# Nanobody substitutions against a MerR-type helix-turn-helix protein

The surface covered by this nanobody was mainly a helical stretch of an HTH MerR-type domain-containing protein from Lactobacillaceae. No experiment stands behind the structures or outcomes described here; all are computed predictions.

Target sequence, possibly one domain of the protein: MRIQEMAAESGLTTYALRFYERKGLVTPKRDARGDRDYSPVEQSAVHRIAMYRRAGLSVEEIKAIFTGMPTTEMITLLRTTRDKTIAQRQAMDETIAYLGEKIAHEEGRLKDGGQHIPTPSEDVDNDGLADN

Starting nanobody: EVQLAESGGGLVEPGGSLRLSCAASGRSISIYDMGWGRQAPGKQRELVATISDDGYKAYVDSVKGRFTISRDNAKNTVYLQMNSLKPEDTAVYYCNAATIGLGGLYRESWGQGTQVTVSS

Folding the sequences together gives this model.
């Protein structure tokens, strides 16, 4: 598999793939033209790198995993990553609920005959919302 | 340590199909990257298909579209469905298990192999 196909399949850029190679996370062989060839081993490594990067792990954390992070440290890292992901999901749920409330408010304004509501002050410190 | 036992090899005509099985024991395969390698007479063993612990599949170009790797973690078993078989697929097929072990060692285990012969 060539670097362009590997990038497309993994959702990574070719720049990122070259960077991970320089960091020693993946070592594709070179063909007769000097082009990278990703075998099943390298394809699996790239897939795992992409997953860990999406989960918010640093390059150094991924390198530690690939080179044999101690079991206690691995458990702590995985727990911390899971807890951060749960918190992010909760923040997204709160944002979705807020947007739903704003949509309902604006829909109610349309039902009230579409009266023009005066634009709040252009002062950037004033949010158009009067709530807490 | 994980032990691997392959089965399902045999003699088949060109264009035929075989399904290889790899029964694992001693440890659960759920934490392993599993794979199939093959060794033709006079050649080095090559990995031809892999499946990650989370189900990502990868193949060499020579088998892509013809072979399908799968895993059943509940049965502790890995499969290789081989379709449209060619004489050049003739080899001993070996199951492989790999993971990052305690203390940083990359662990690999291979089975004893099963013979696949494709001849007219």
């Amino acid at each position: 598999m060539r670097i362009q196909e590997m990038a497309a399949e993994s959702g990574l850029t070719t720049y990122a793939l070259r960077f991970y190679e320089r960091k020693g996370l993946v070592t594709p062989k070179r063909d007769a033209r000097g082009d990278r060839d990703y075998s099943p081993v390298e394809q699996s490594a790239v897939h795992r790198i992409a997953m860990y990067r999406r989960a918010g792990l640093s390059v150094e954390e991924i390198k530690a995993i690939f080179t044999g992070m101690p079991t206690t440290e691995m458990i702590t890292l995985l727990r911390t990553t899971r807890d951060k992901t749960i918190a992010q999901r909760q923040a997204m749920d709160e944002t979705i609920a807020y947007l739903g409330e704003k949509i309902a408010h604006e829909e109610g304004r349309l039902k009230d005959g579409g009266q023009h509501i005066p634009t709040p002050s252009e002062d950037v410190d004033n949010d158009g919302l009067a709530d807490n | 340590e994980v032990q691997l036992a392959e089965s399902g090899g045999g003699l088949v005509e060109p264009g035929g199909s075989l399904r290889l099985s790899c029964a694992a024991s001693g440890r659960s395969i759920s934490i392993y990257d599993m794979g199939w390698g093959r060794q033709a007479p006079g050649k080095q063993r090559e990995l031809v298909a892999t499946i990650s612990d989370d189900g990502y599949k990868a193949y060499v170009d020579s088998v892509k579209g013809r072979f399908t790797i799968s895993r059943d973690n509940a049965k502790n078993t890995v499969y290789l469905q081989m379709n449209s078989l060619k004489p050049e697929d003739t080899a001993v097929y070996y199951c492989n298990a790999a993971t990052i072990g305690l203390g940083g060692l990359y662990r690999e285990s291979w089975g004893q192999g099963t013979q696949v012969t494709v001849s007219s």

Numbering is sequential along each chain, without an antibody scheme. The covered stretch ran from target Pro40 through Gln43, Ser44, His47 and Arg48 to Met51, with additional contacts at Glu9 and Thr71. The binder approached it mostly through CDR2, while Asp33 in CDR1 and Asp53 in CDR2 formed salt bridges with target Arg48. Each round was compared with the parent sequence, meaning the best design up to that point.

## Round 1: Y56H

Y56H, in CDR2, was predicted to impair binding. Binder Tyr56 had lain against target Gln43, Ser44 and His47 and hydrogen-bonded to Glu9. The histidine variant had no reliable pose, perhaps because a smaller, more polar ring covered this patch less well. The parent sequence was kept.

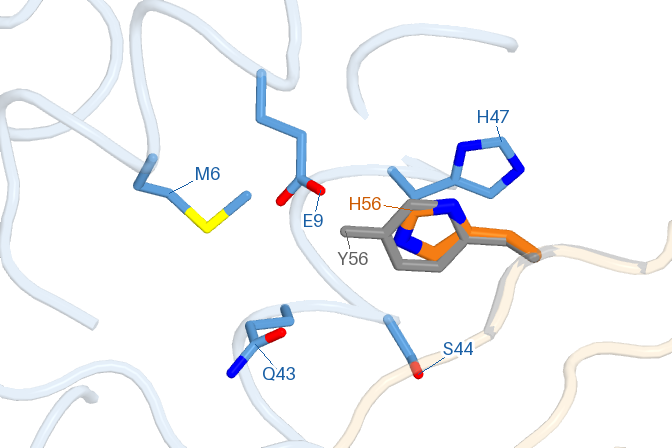
Y56H laid onto the parent pose near target Glu9, Gln43, Ser44 and His47, with the old side chain gray, the new one orange and target residues blue. Throughout, dashed lines are the polar contacts of just the one model drawn; the text follows the consensus of the predictions, so the two can differ.

## Round 2: T99R

T99R, in CDR3, was predicted to be advantageous and was carried forward. Neither threonine nor arginine touched the target consistently, and binder Asp54 lost its packing against target Met51. The contacts did not explain the gain.

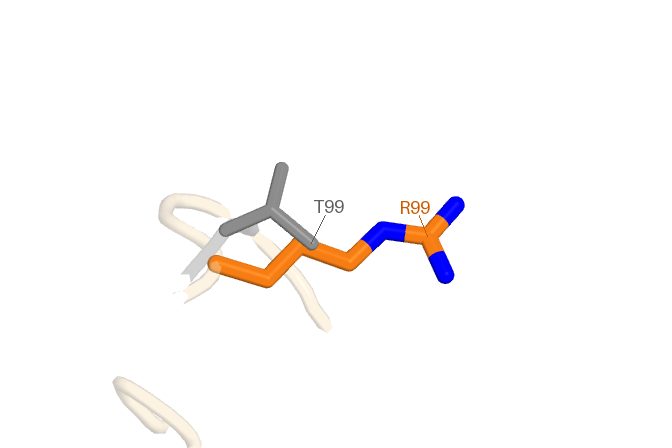
T99R, with no target residue close enough to be drawn.

## Round 3: T50H and A58N

The CDR2 pair T50H and A58N ranked far worse and was discarded. Binder Thr50 had rested on target Pro40 and hydrogen-bonded to Ser44, while Ala58 had fitted against Pro40 and Gln43. The variant could not be placed with confidence. Larger polar side chains may have crowded this close approach, although either substitution could have been responsible.

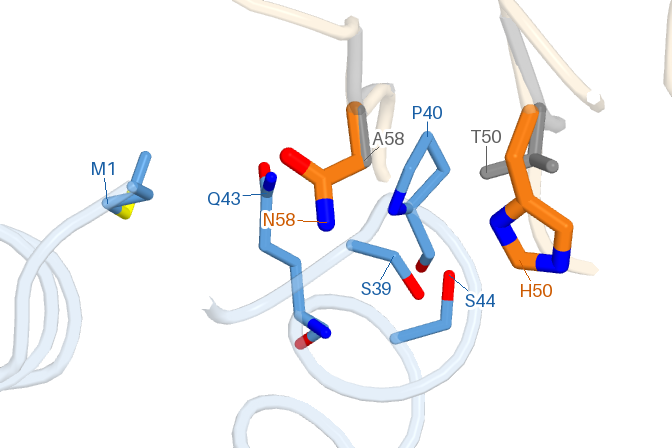
T50H and A58N laid onto the parent pose near target Pro40, Gln43 and Ser44.

## Round 4: D33V, I100R and L102E

With D33V in CDR1 and I100R and L102E in CDR3, predicted affinity was much lower, so the parent sequence stayed. Binder Asp33 had paired with target Arg48, Ile100 had grazed that arginine, and Leu102 had lacked a stable contact. No dependable pose emerged. Removing a negative charge and adding a positive one near Arg48 was a plausible cause, but the individual effects were not separated.

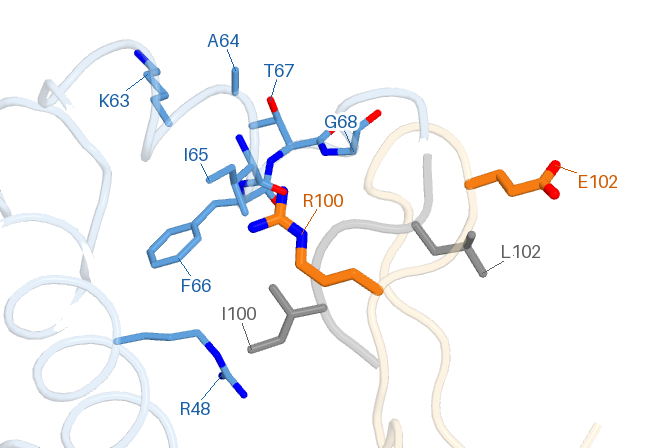
I100R and L102E laid onto the parent pose near target Arg48, Lys63, Phe66 and Thr67.

## Round 5: D53R and Y56M

D53R with Y56M, both in CDR2, was predicted to destabilize the complex severely and was dropped. The first replaced a salt-bridge partner of target Arg48 with a like charge. The second exchanged the ring covering target Gln43, Ser44 and His47 for a flexible chain. Either could have contributed to the loss of a well-defined pose.

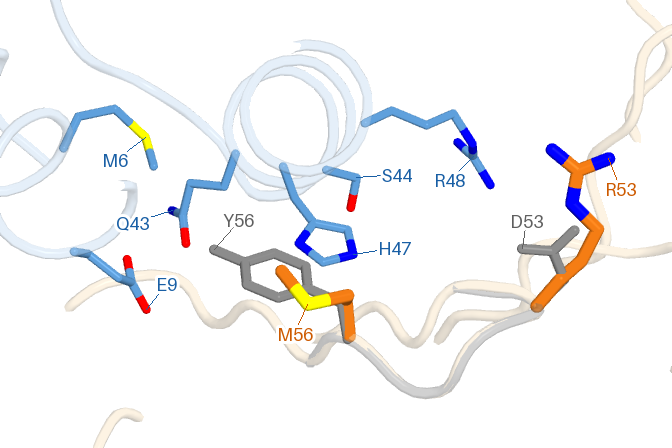
D53R and Y56M laid onto the parent pose near target Gln43, Ser44, His47 and Arg48.

## Round 6: D53S, I100Y and G101N

D53S in CDR2, together with I100Y and G101N in CDR3, was predicted to be tolerated, ranking about level with the parent sequence, which was retained. Binder Ser53 gave up the salt bridge to target Arg48. Tyr100 brushed target Val41 where isoleucine had brushed Arg48, and Asn101 lost glycine's faint contact with target Ile65 and Phe66. The Asp53 bridge therefore looked dispensable, unless the other substitutions compensated for it.

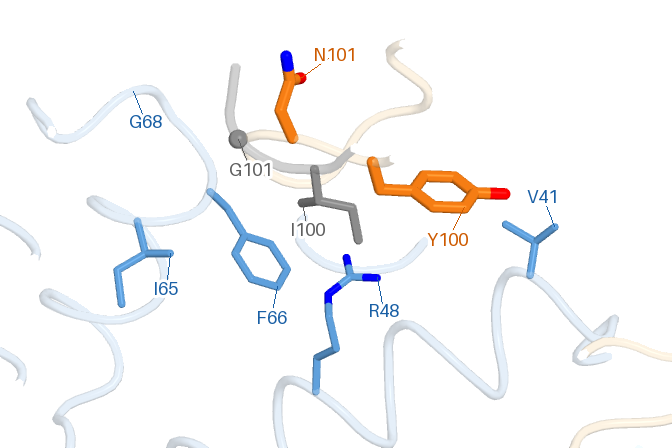
I100Y and G101N near target Val41, Arg48, Ile65 and Phe66.

## Round 7: Y56F and A58L

Combining Y56F and A58L in CDR2 was predicted to be highly damaging, and the pair was not adopted. The variant had no trustworthy pose. Phenylalanine preserved the ring that had met target Gln43, Ser44 and His47, removing only the hydroxyl. Leucine added considerable bulk where binder Ala58 had met target Pro40 and Gln43, making crowding the likelier, though unproven, explanation.

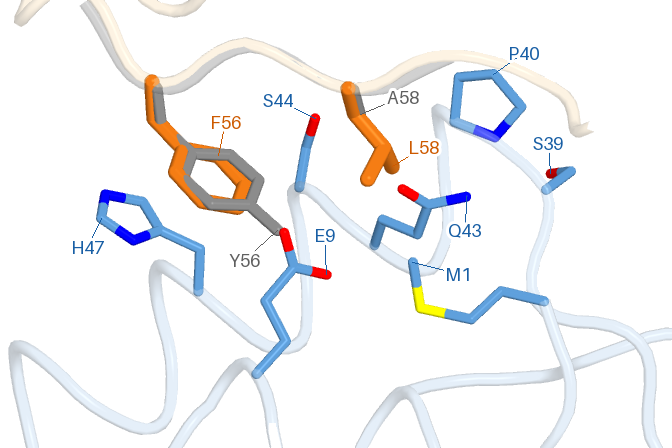
Y56F and A58L laid onto the parent pose near target Pro40, Gln43, Ser44 and His47.

## Round 8: D33Q, T50I and A58L

D33Q in CDR1, with T50I and A58L in CDR2, ranked much worse and left the parent sequence in place. Glutamine lacked the charge that had paired with target Arg48, isoleucine lacked the hydroxyl that had bonded to Ser44, and leucine again added bulk beside Pro40. The placement became uncertain, and no single substitution could be blamed.

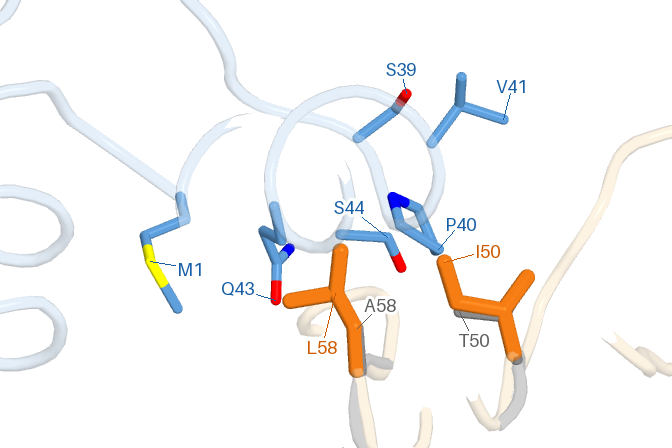
T50I and A58L laid onto the parent pose near target Pro40, Val41, Gln43 and Ser44.

## Round 9: D54Y

Predicted affinity was lower with D54Y in CDR2, which was set aside. Binder Asp54 had hydrogen-bonded to target His47, and the tyrosine variant found no convincing pose. A short, acidic side chain probably suited the neighborhood of His47 and Arg48 better than a large, neutral ring.

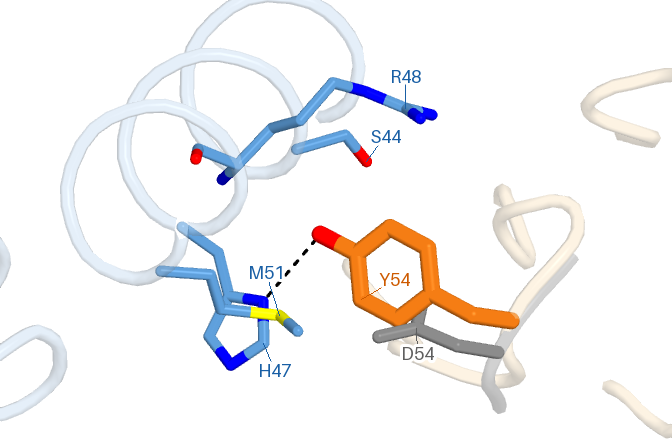
D54Y near target Ser44, His47, Arg48 and Met51.

## Round 10: D53W and Y56F

D53W and Y56F, both in CDR2, were together predicted to improve binding and entered the parent sequence. Binder Trp53 only skimmed target Arg48, where aspartate had formed a salt bridge, and Phe56 maintained the ring's contact with Ser44 and His47. Elsewhere, framework Lys64 gained a salt bridge to target Glu9, while binder Asp54 lost its hydrogen bond to His47.

Neither substitution could take sole credit. Still, the tyrosine hydroxyl was evidently not required here, which strengthened the suspicion against A58L in round 7.

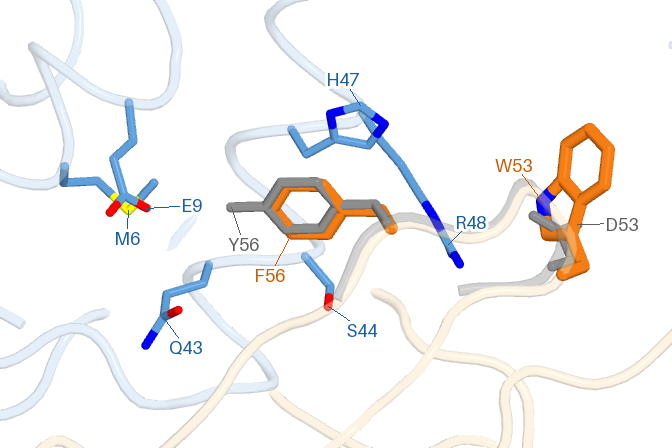
D53W and Y56F near target Glu9, Ser44, His47 and Arg48.

## Round 11: E108N

E108N, in CDR3, was predicted to impair binding sharply and was rejected. Binder Glu108 had made no persistent target contact, yet the variant lost its defined pose. The interface offered no explanation, though an effect on loop shape or overall charge was possible.

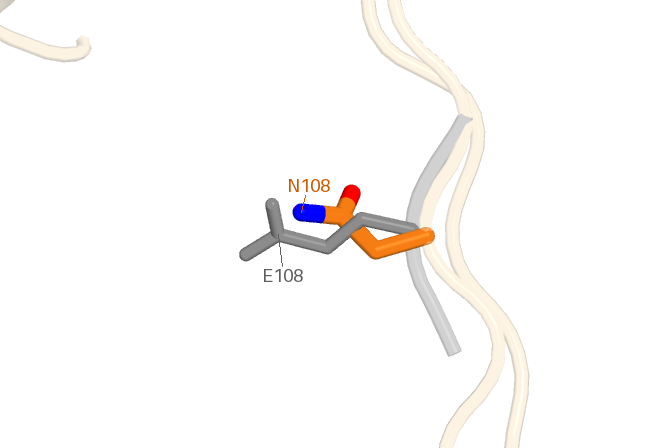
E108N laid onto the parent pose, with no target residue close enough to be drawn.

## Round 12: D33S

The CDR1 substitution D33S was predicted to destabilize the complex greatly, and Asp33 was kept. Serine, shorter and uncharged, could not reproduce the salt bridge to target Arg48, and no reliable placement remained. This isolated change suggested that the bridge anchored the binder, consistent with the valine and glutamine variants of rounds 4 and 8.

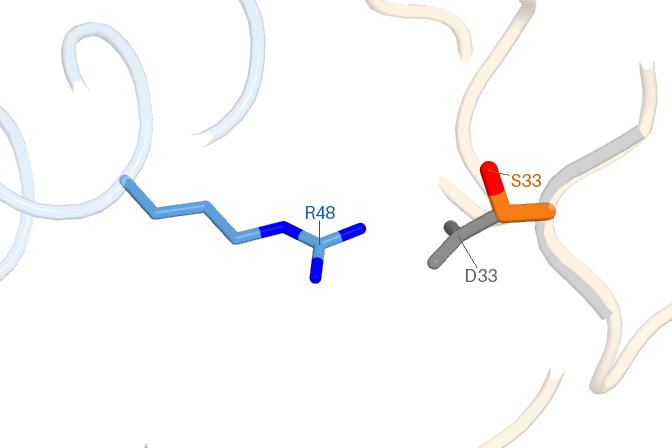
D33S laid onto the parent pose beside target Arg48.

## Round 13: W53D, R99V and L102Y

W53D in CDR2, combined with R99V and L102Y in CDR3, ranked worse and was not carried forward. The restored binder Asp53 did not re-form its bridge to target Arg48, which tryptophan had touched lightly. Tyr102 lost leucine's slight contact with target Phe66, and position 99 still made no steady contact. Giving up the arginine favored in round 2 may have mattered, but these small contact changes did not identify a cause.

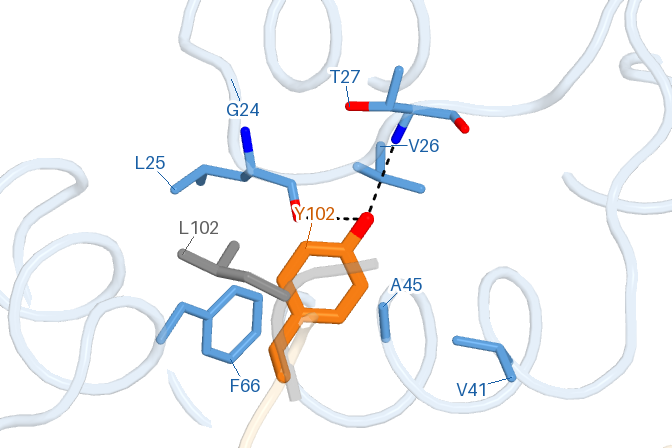
L102Y, with the old binder laid onto the new pose, near target Leu25, Val41, Ala45 and Phe66.

## Round 14: G101V

G101V, in CDR3, was predicted to be very damaging, so glycine stayed. Binder Gly101 had no lasting target contact in this parent sequence, but the valine variant could not be positioned reliably. Backbone geometry was one possible reason: glycine and asparagine, the latter tolerated within round 6, can adopt turn conformations that β-branched valine resists.

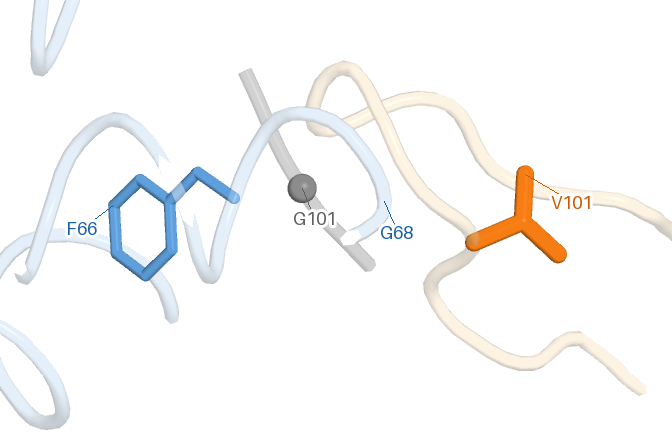
G101V laid onto the parent pose near target Phe66 and Gly68.

## Round 15: S52I

S52I in CDR2 was predicted to stabilize the complex and became part of the parent sequence. Binder Ser52 had only just reached target Arg48, whereas isoleucine settled against it, and binder Asp54 regained its hydrogen bond to His47. Arginine has a nonpolar stem beneath its charged tip, and isoleucine probably covered that stem while leaving the tip free for Asp33.

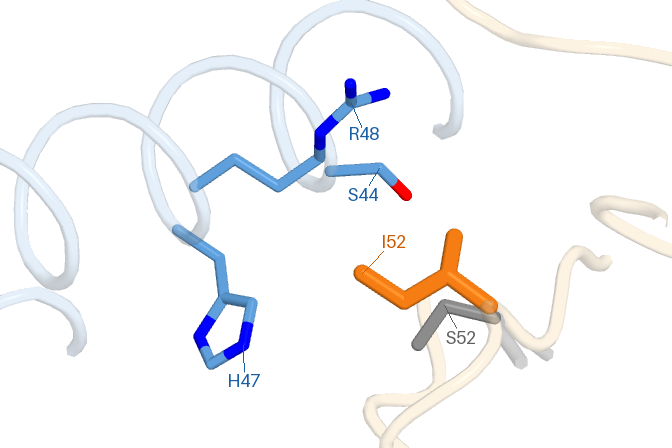
S52I near target Ser44, His47 and Arg48.

## Round 16: W53D, A98F and L105M

Predicted affinity was higher with W53D in CDR2 plus A98F and L105M in CDR3, and all were adopted. None of the replaced residues had a steady target contact in this parent sequence. Binder Asp53 now bridged to target Arg48, Met105 lay against target Val41, and Phe98 touched that valine lightly.

Framework Leu47 also reached Val41, binder Thr50 gained a hydrogen bond to the Pro40 backbone, and Ile52 extended onto Ser44, although Phe56 lost a contact with Gln43. Both charge pairing and nonpolar coverage may have helped. Since W53D had also appeared in round 13 without forming the bridge, its value seemed to depend on its surroundings.

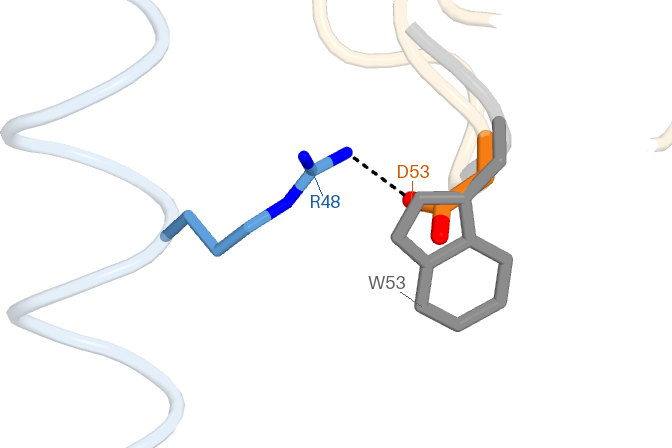
W53D beside target Arg48.

## The resulting design

Round 16 gave the best design overall, ranking far better than the start and having a confidently predicted interface. Its net substitutions were S52I, Y56F, A98F, T99R and L105M.

Final nanobody: EVQLAESGGGLVEPGGSLRLSCAASGRSISIYDMGWGRQAPGKQRELVATIIDDGFKAYVDSVKGRFTISRDNAKNTVYLQMNSLKPEDTAVYYCNAFRIGLGGMYRESWGQGTQVTVSS

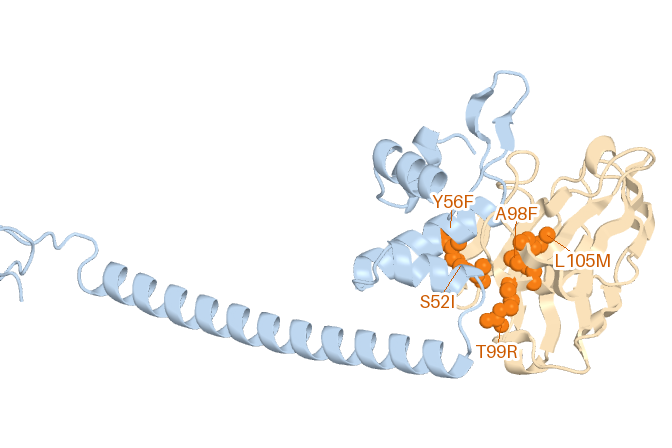
The final complex, with the target pale blue, the binder pale orange and side chains that differ from the start as orange spheres.

## What the predictions favored on this target

The predictions favored both charged and nonpolar partners for target Arg48: an acid at binder position 33 and a hydrophobic side chain such as Ile52. Asp53 supplied a further salt bridge but was replaceable. Target His47 suited a short polar partner, Asp54, and a six-membered aromatic ring at position 56 that also covered Ser44.

Around target Pro40, the favored binder residues were small: Thr50, with its hydrogen-bonding hydroxyl, and Ala58. Target Val41 accepted nonpolar coverage from binder Leu47 and Met105.

Other contacts in the final model were not tested individually. Binder Ile100 met target Ser44, Ala45 and Phe66, while Leu102 nestled among Leu25, Lys63, Phe66 and Thr67 and made a backbone hydrogen bond with Phe66. Binder Tyr59 bonded through its backbone to target Gln43, and Lys64 paired with target Glu5 and Glu9. Binder Asp61 bonded to the target Met1 backbone but sat near the like charges of Glu5 and Asp37.

The predictions argued against neutralizing binder Asp33, placing histidine at 56 or tyrosine at 54, and introducing valine at 101. They also favored keeping Arg99 and Glu108, despite their lack of steady target contacts. Extra bulk at positions 50 and 58 and positive charge facing target Arg48 looked worth avoiding too, though that evidence came only from combined substitutions.